# Mutations in a minibinder modelled against a DUF4440 domain-containing protein

Target, a DUF4440 domain-containing protein from Rhodobacterales: MTDLETTLWESEKSFWMEGADFYESRLADGALMVLPYPVGLMRRDAAIDAIRQAPRWGGVELSDRAVTRRGATAVLSYRATGWRDGDGVPYRALCASTYVEDDDGTWLMLAHNQQALGEDVV

Starting design, a 63-residue minibinder: SLEEEVKNMTKEELVEFVFEHLKERYGGDNLTEEEKRRYKERIKEMLEKHGIDVKFTFTIFYL

The site on the target combined helices, strands and loops. It included a largely nonpolar stretch from Met33 to Met42, the segment from Ala46 to Trp57, a loop from Arg84 to Pro90 followed by Tyr91, and the region from His112 to Glu119. All structures and binding effects were computed rather than measured, and they may be mistaken.

The starting design could not be placed reliably on the target. Each variant was made from, and compared with, the working design, meaning the best one up to that point. Mutations always refer to the binder.

## Phe61Asn + Tyr62Phe

Predicted affinity was lower with Phe61Asn + Tyr62Phe, and the pair was discarded. The mutations removed an aromatic ring and a hydroxyl from neighboring positions in the binder's fourth helix. Neither design had a dependable pose, so contacts could not explain the decline.

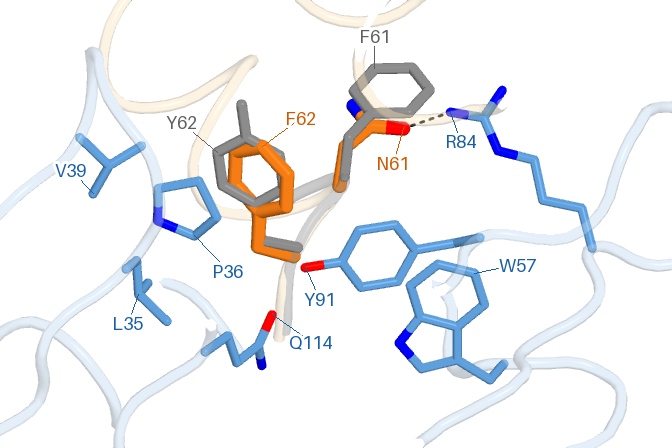
Phe61Asn + Tyr62Phe near target Leu35, Trp57, Arg84 and Tyr91, with old side chains in gray, new ones in orange and target residues in blue. Throughout, dashed lines are the polar contacts of just the one model drawn; the text counts only contacts that most of the models share.

## Ile60Phe

Ile60Phe left predicted affinity about the same and was not kept. The variant could be placed on the target, with the new ring in the fourth helix against target Gln53 and Ala54 and its backbone hydrogen-bonded to target Arg84. The bulkier side chain apparently fitted without adding much.

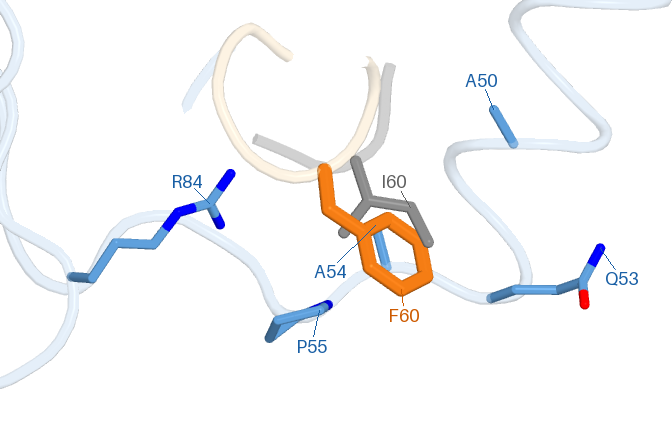
Ile60Phe with target Ala50, Gln53, Ala54, Pro55 and Arg84.

## Arg25Ala + Leu31Trp

Arg25Ala + Leu31Trp was computed to be favorable and became the working design. Where the earlier pose had been uncertain, Ala25 in the second helix now made a backbone-to-backbone hydrogen bond with target Gly118, and Trp31, in a loop, lay against target Val89. A short side chain may have let the backbones approach while the indole covered nonpolar surface, but the two effects were not separated.

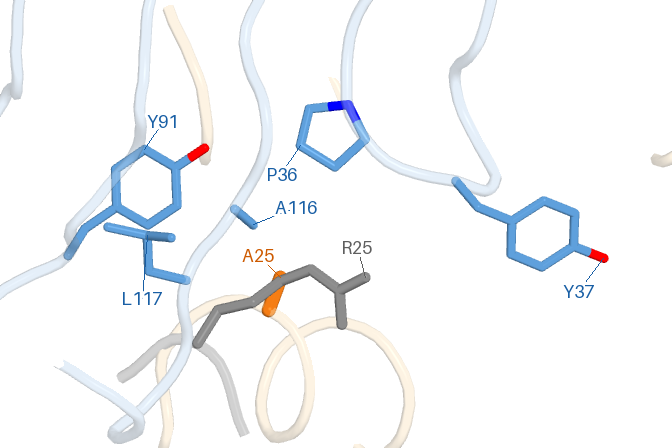
Arg25Ala with target Pro36, Tyr37, Tyr91, Ala116 and Leu117.

## Phe56Leu

Phe56Leu raised predicted affinity and was carried forward. In the fourth helix, phenylalanine had touched target Ala50 and Gln53, whereas leucine reached only Ala50. Binder Ile60 picked up the contact with Gln53, and binder Phe58 lost its contact with target Val39. The smaller side chain may have seated the helix more comfortably, although the contacts alone did not account for the gain.

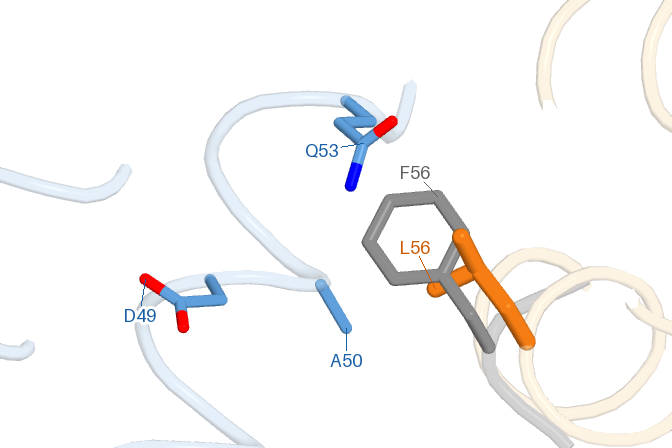
Phe56Leu with target Asp49, Ala50 and Gln53.

## Glu35Gln

Predicted affinity hardly moved with Glu35Gln, which was not retained. This third-helix residue exchanged a hydrogen bond to the backbone of target Gly88 for one to the backbone of target Asp87, while binder Asn30 lost its bond to target Glu119. Acid and amide could both engage the loop, suggesting that the charge mattered little.

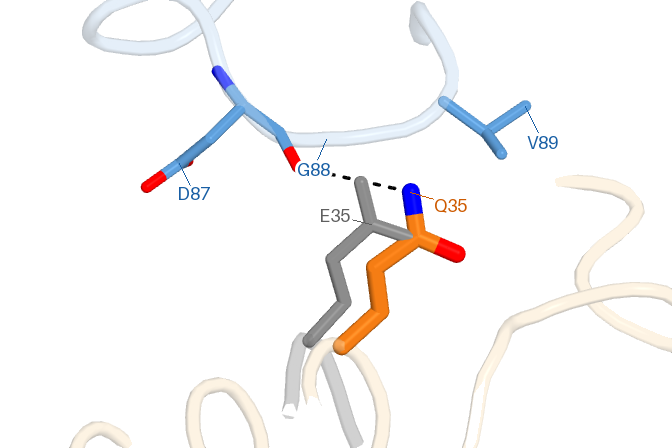
Glu35Gln with target Asp87, Gly88 and Val89.

## Leu14Lys

Leu14Lys was computed to be favorable and entered the working design. Neither residue at this second-helix position made a persistent contact with the target. Elsewhere, binder Ile52 replaced binder His50 against target Gln53, and binder Phe58 regained target Val39. The benefit was presumably indirect, perhaps through a small adjustment of the binder's helices.

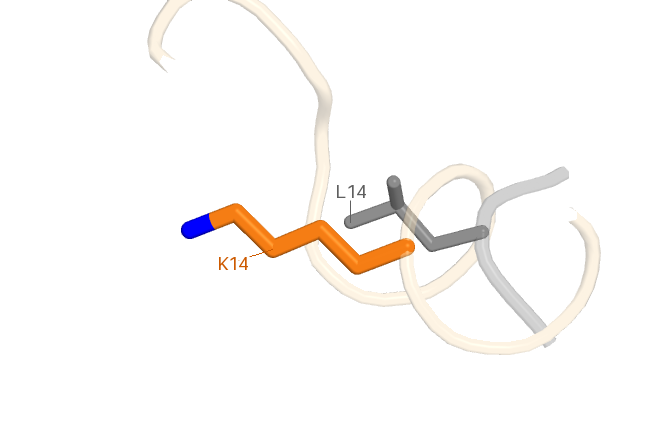
Leu14Lys, with no target residue near enough to be drawn.

## Ala25Trp

With Ala25Trp, predicted affinity was much lower, and alanine stayed. Tryptophan touched target Ala116 and hydrogen-bonded to the backbone of target Tyr37, but the backbone bond to target Gly118 disappeared. The large ring probably prevented the close approach that alanine allowed.

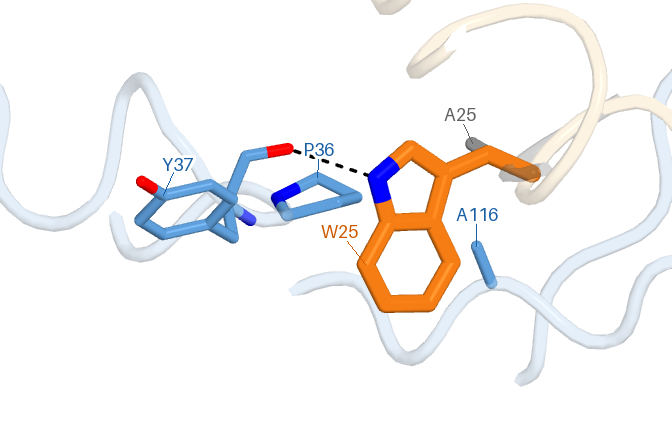
Ala25Trp with target Pro36, Tyr37 and Ala116.

## Thr32Ser + Thr59Val

Predicted affinity was higher for Thr32Ser + Thr59Val, and both mutations were adopted. Loop position 32 had no lasting target contact before or after. In the fourth helix, Thr59 had met target Met42 and Ala50, and valine extended this to target Leu35 and Val39. Replacing a hydroxyl with a methyl plausibly suited that nonpolar patch, though neither mutation was tested alone.

The third helix also gained contacts. Binder Glu35 hydrogen-bonded to the backbone of target Val89, and binder Arg38 rested against target Gly86 and bonded to its backbone.

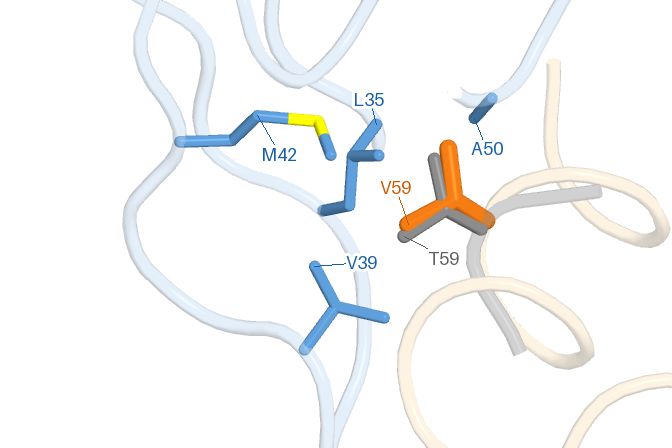
Thr59Val with target Leu35, Val39, Met42 and Ala50.

## His21Phe + Arg38Lys

His21Phe + Arg38Lys was computed to be strongly unfavorable and was dropped. Phe21, in the second helix, kept histidine's contact with target Tyr37 and added target Pro38. In the third helix, Lys38 lost arginine's hold on target Gly86. Binder Glu35 and Tyr39 lost hydrogen bonds to target Val89 and Asp87, respectively, and binder Phe61 no longer lay against target Arg84. Loosening along this target loop may have contributed, but the pair did not reveal which mutation was responsible.

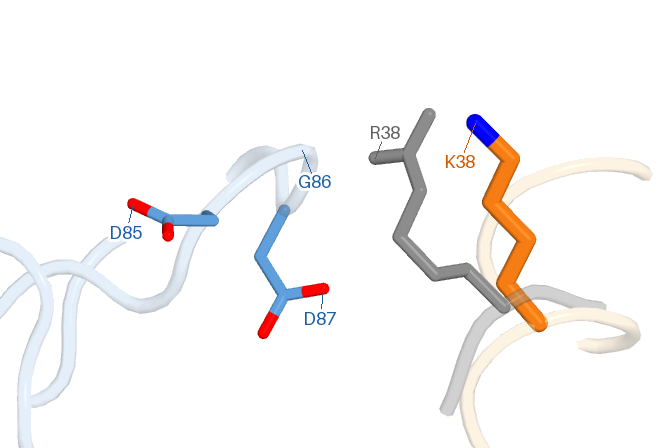
Arg38Lys with target Asp85, Gly86 and Asp87.

## His21Phe

His21Phe alone also lowered predicted affinity sharply and was rejected. The ring again reached target Pro38 as well as Tyr37. However, binder Tyr26 parted from target Trp57, and binder Glu35 and Arg38 lost their bonds to the backbone of target Val89 and Gly86. The mutation may have shifted the binder in this background. It produced a large drop without Arg38Lys, whose own effect remained unknown.

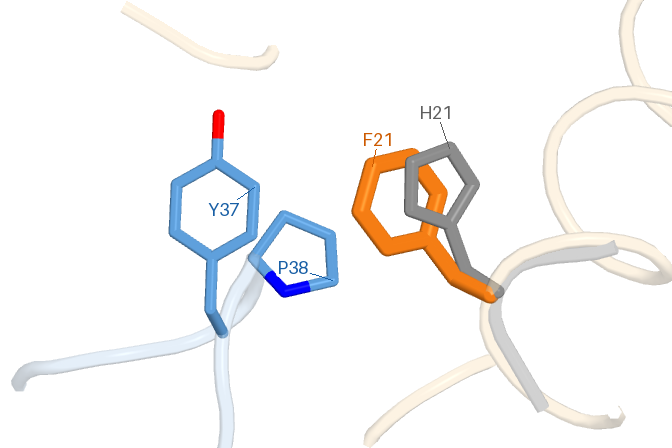
His21Phe with target Tyr37 and Pro38.

## Phe61Met

Phe61Met was computed to be unfavorable, so phenylalanine was retained. Phe61 had lain against target Arg84 and hydrogen-bonded to it through the backbone, whereas methionine only grazed Arg84 and target Trp57. Binder Tyr39 gained a bond to the backbone of target Val89, but binder Arg42 came near the like-charged Arg84, and binder Tyr26 and Glu35 lost target Trp57 and Gly88, respectively. A flat aromatic ring probably suited the arginine better than a flexible chain did.

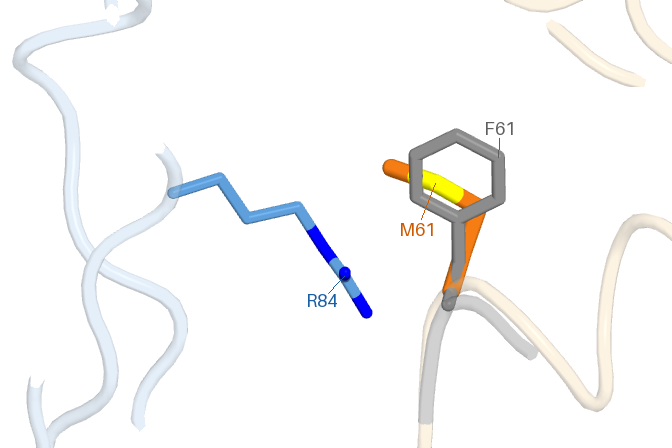
Phe61Met with target Arg84.

## Trp31Tyr + Leu63Trp

Predicted affinity fell steeply with Trp31Tyr + Leu63Trp, and neither mutation was kept. Tyr31 preserved the contact with target Val89. The terminal Leu63 had sat among target Met33, Leu35 and Ile51. Tryptophan gave up Ile51 but also reached target Phe15, Trp16, Tyr23, Met109 and His112, keeping the backbone bonds to target Arg56 and Trp57.

Binder Tyr26 moved from target Trp57 to Pro90, and binder Glu35 lost its bond to target Gly88. Despite its wider reach, the indole may have crowded the pocket, although a cost from Trp31Tyr could not be excluded.

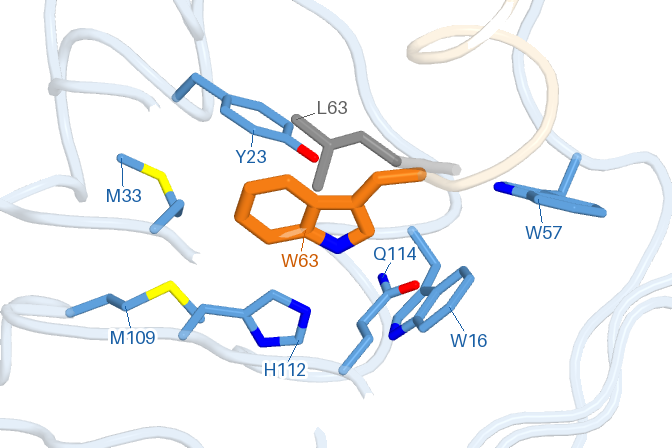
Leu63Trp with target Trp16, Tyr23, Met33, Trp57 and His112.

## Tyr62Asp

Tyr62Asp gave a far lower predicted affinity and was set aside. Tyr62, late in the fourth helix, had nestled among target Leu35, Pro36, Val39 and Tyr91. It hydrogen-bonded to the backbone of target Tyr37 and, through its own backbone, to target Gln114. With aspartate, the binder could no longer be positioned reliably. A short, charged side chain was probably a poor substitute in this largely nonpolar pocket.

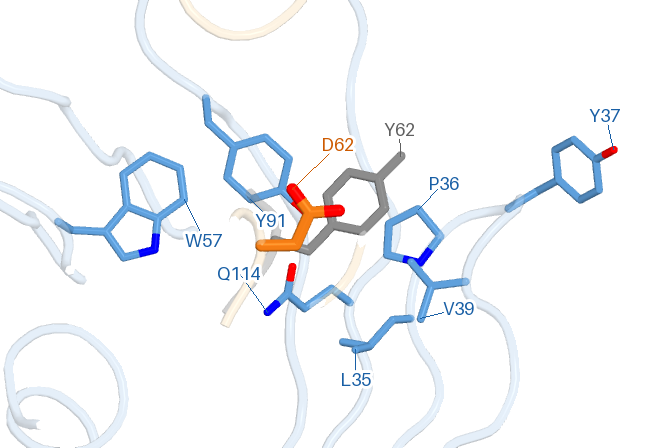
Tyr62Asp with target Leu35, Pro36, Tyr37, Val39, Tyr91 and Gln114.

## His21Phe + Tyr39Phe

His21Phe + Tyr39Phe was computed to be roughly neutral and was not adopted. Phe21 again touched target Tyr37 and Pro38. In the third helix, Tyr39 had contacted target Arg84 and hydrogen-bonded to target Asp87, whereas Phe39 made no sustained contact. Binder Tyr26 shifted from target Trp57 to Pro90, and binder Ile60 gained target Pro55. The penalty for His21Phe thus appeared to depend on position 39, a compensation that the contacts did not explain.

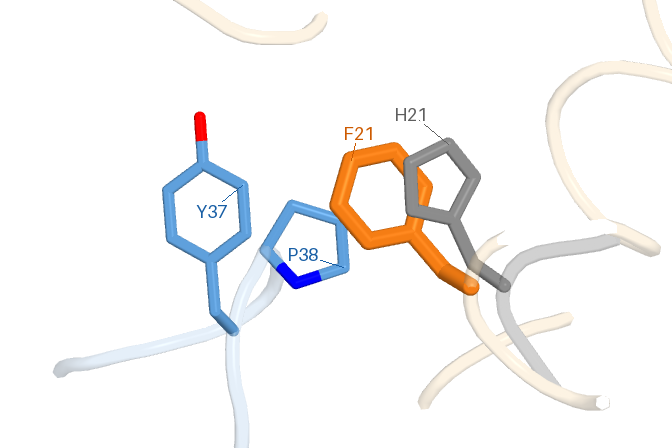
His21Phe with target Tyr37 and Pro38.

## Glu24Lys + Lys55Arg

Glu24Lys + Lys55Arg made little difference to predicted affinity, and the working design stood. Position 24, in the second helix, only brushed target Gly118 with either charge. In the fourth helix, Lys55 had leaned on target Val39, while arginine hydrogen-bonded to the backbone of target Val39 and Leu41. Binder Arg38 gained a salt bridge with target Asp87, but binder Phe61 stopped resting against target Arg84. Gains and losses may have cancelled.

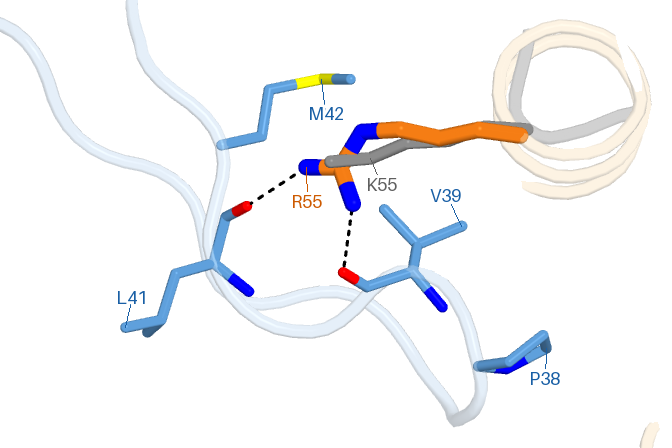
Lys55Arg with target Pro38, Val39, Leu41 and Met42.

## Ile52Asn + Tyr62Asp

Ile52Asn + Tyr62Asp was computed to be highly unfavorable and was discarded. Ile52, in a loop, had touched target Gln53, and Tyr62 had occupied its pocket, but the variant had no trustworthy pose. Tyr62Asp alone had already done comparable damage, so little could be inferred about Ile52Asn.

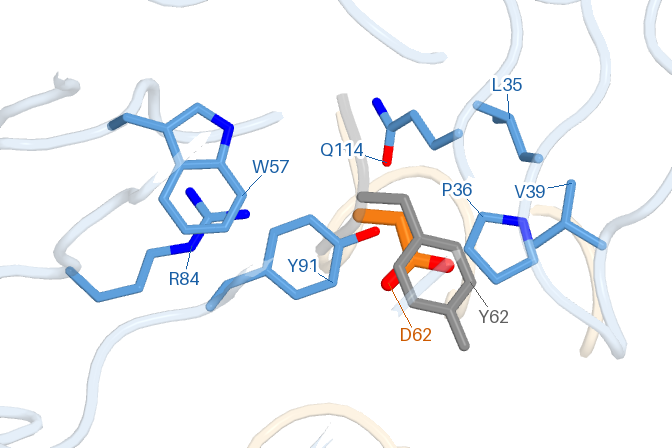
Tyr62Asp with target Leu35, Pro36, Val39, Trp57, Tyr91 and Gln114.

## Asp29Lys

Predicted affinity was essentially unchanged by Asp29Lys, which was not carried forward. Asp29, in a loop, had lain against the like-charged target Glu119 and bonded to it through the backbone. Lysine kept the contact and removed the charge conflict, but formed no salt bridge and lost the hydrogen bond. Binder Phe61 also lost its packing with target Arg84. These losses may have offset any electrostatic benefit.

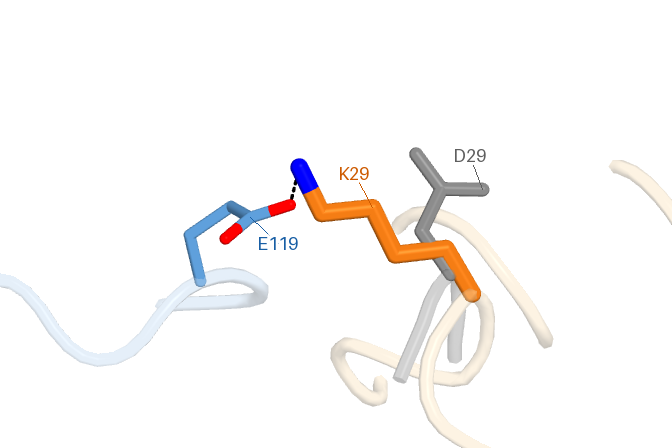
Asp29Lys with target Glu119.

## The final design and what the target favored

The best design overall carried Leu14Lys + Arg25Ala + Leu31Trp + Thr32Ser + Phe56Leu + Thr59Val. Its predicted affinity was far higher than that of the starting design, and its interface was modelled with confidence.

Final design: SLEEEVKNMTKEEKVEFVFEHLKEAYGGDNWSEEEKRRYKERIKEMLEKHGIDVKLTFVIFYL

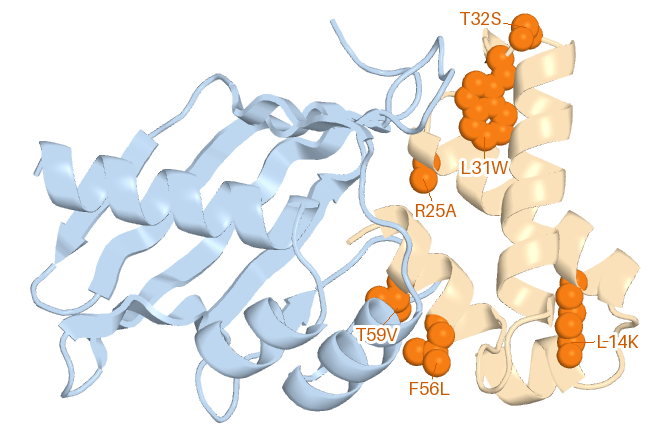
The whole final complex, with the target in pale blue, the binder in pale orange and side chains that differ from the start as orange spheres.

The predictions favored an interface built on the binder's C-terminal residues. These supplied a tyrosine at 62 for the pocket of target Leu35, Pro36, Val39 and Tyr91, and an aromatic ring at 61 against target Arg84. Leucine was preferred to phenylalanine at 56. Moderately sized aliphatic residues at 59 and 63 were also part of the best design, though both were varied only in pairs.

Along the target's loops, the models favored a small residue at binder position 25, with its backbone bonded to target Gly118. Binder Trp31 covered target Val89, while binder Glu35, Arg38, Tyr39 and Arg42 supplied polar contacts from target Arg84 to Val89. Charge changes at binder positions 24, 29 and 35 brought no clear predicted gain.

The predictions argued against aspartate at binder position 62, tryptophan at 25, methionine at 61, the Trp31Tyr + Leu63Trp pair, and phenylalanine at 21 while Tyr39 was present. Larger side chains that touched more of the target were often no better, and preserving the surrounding contacts appeared to matter more.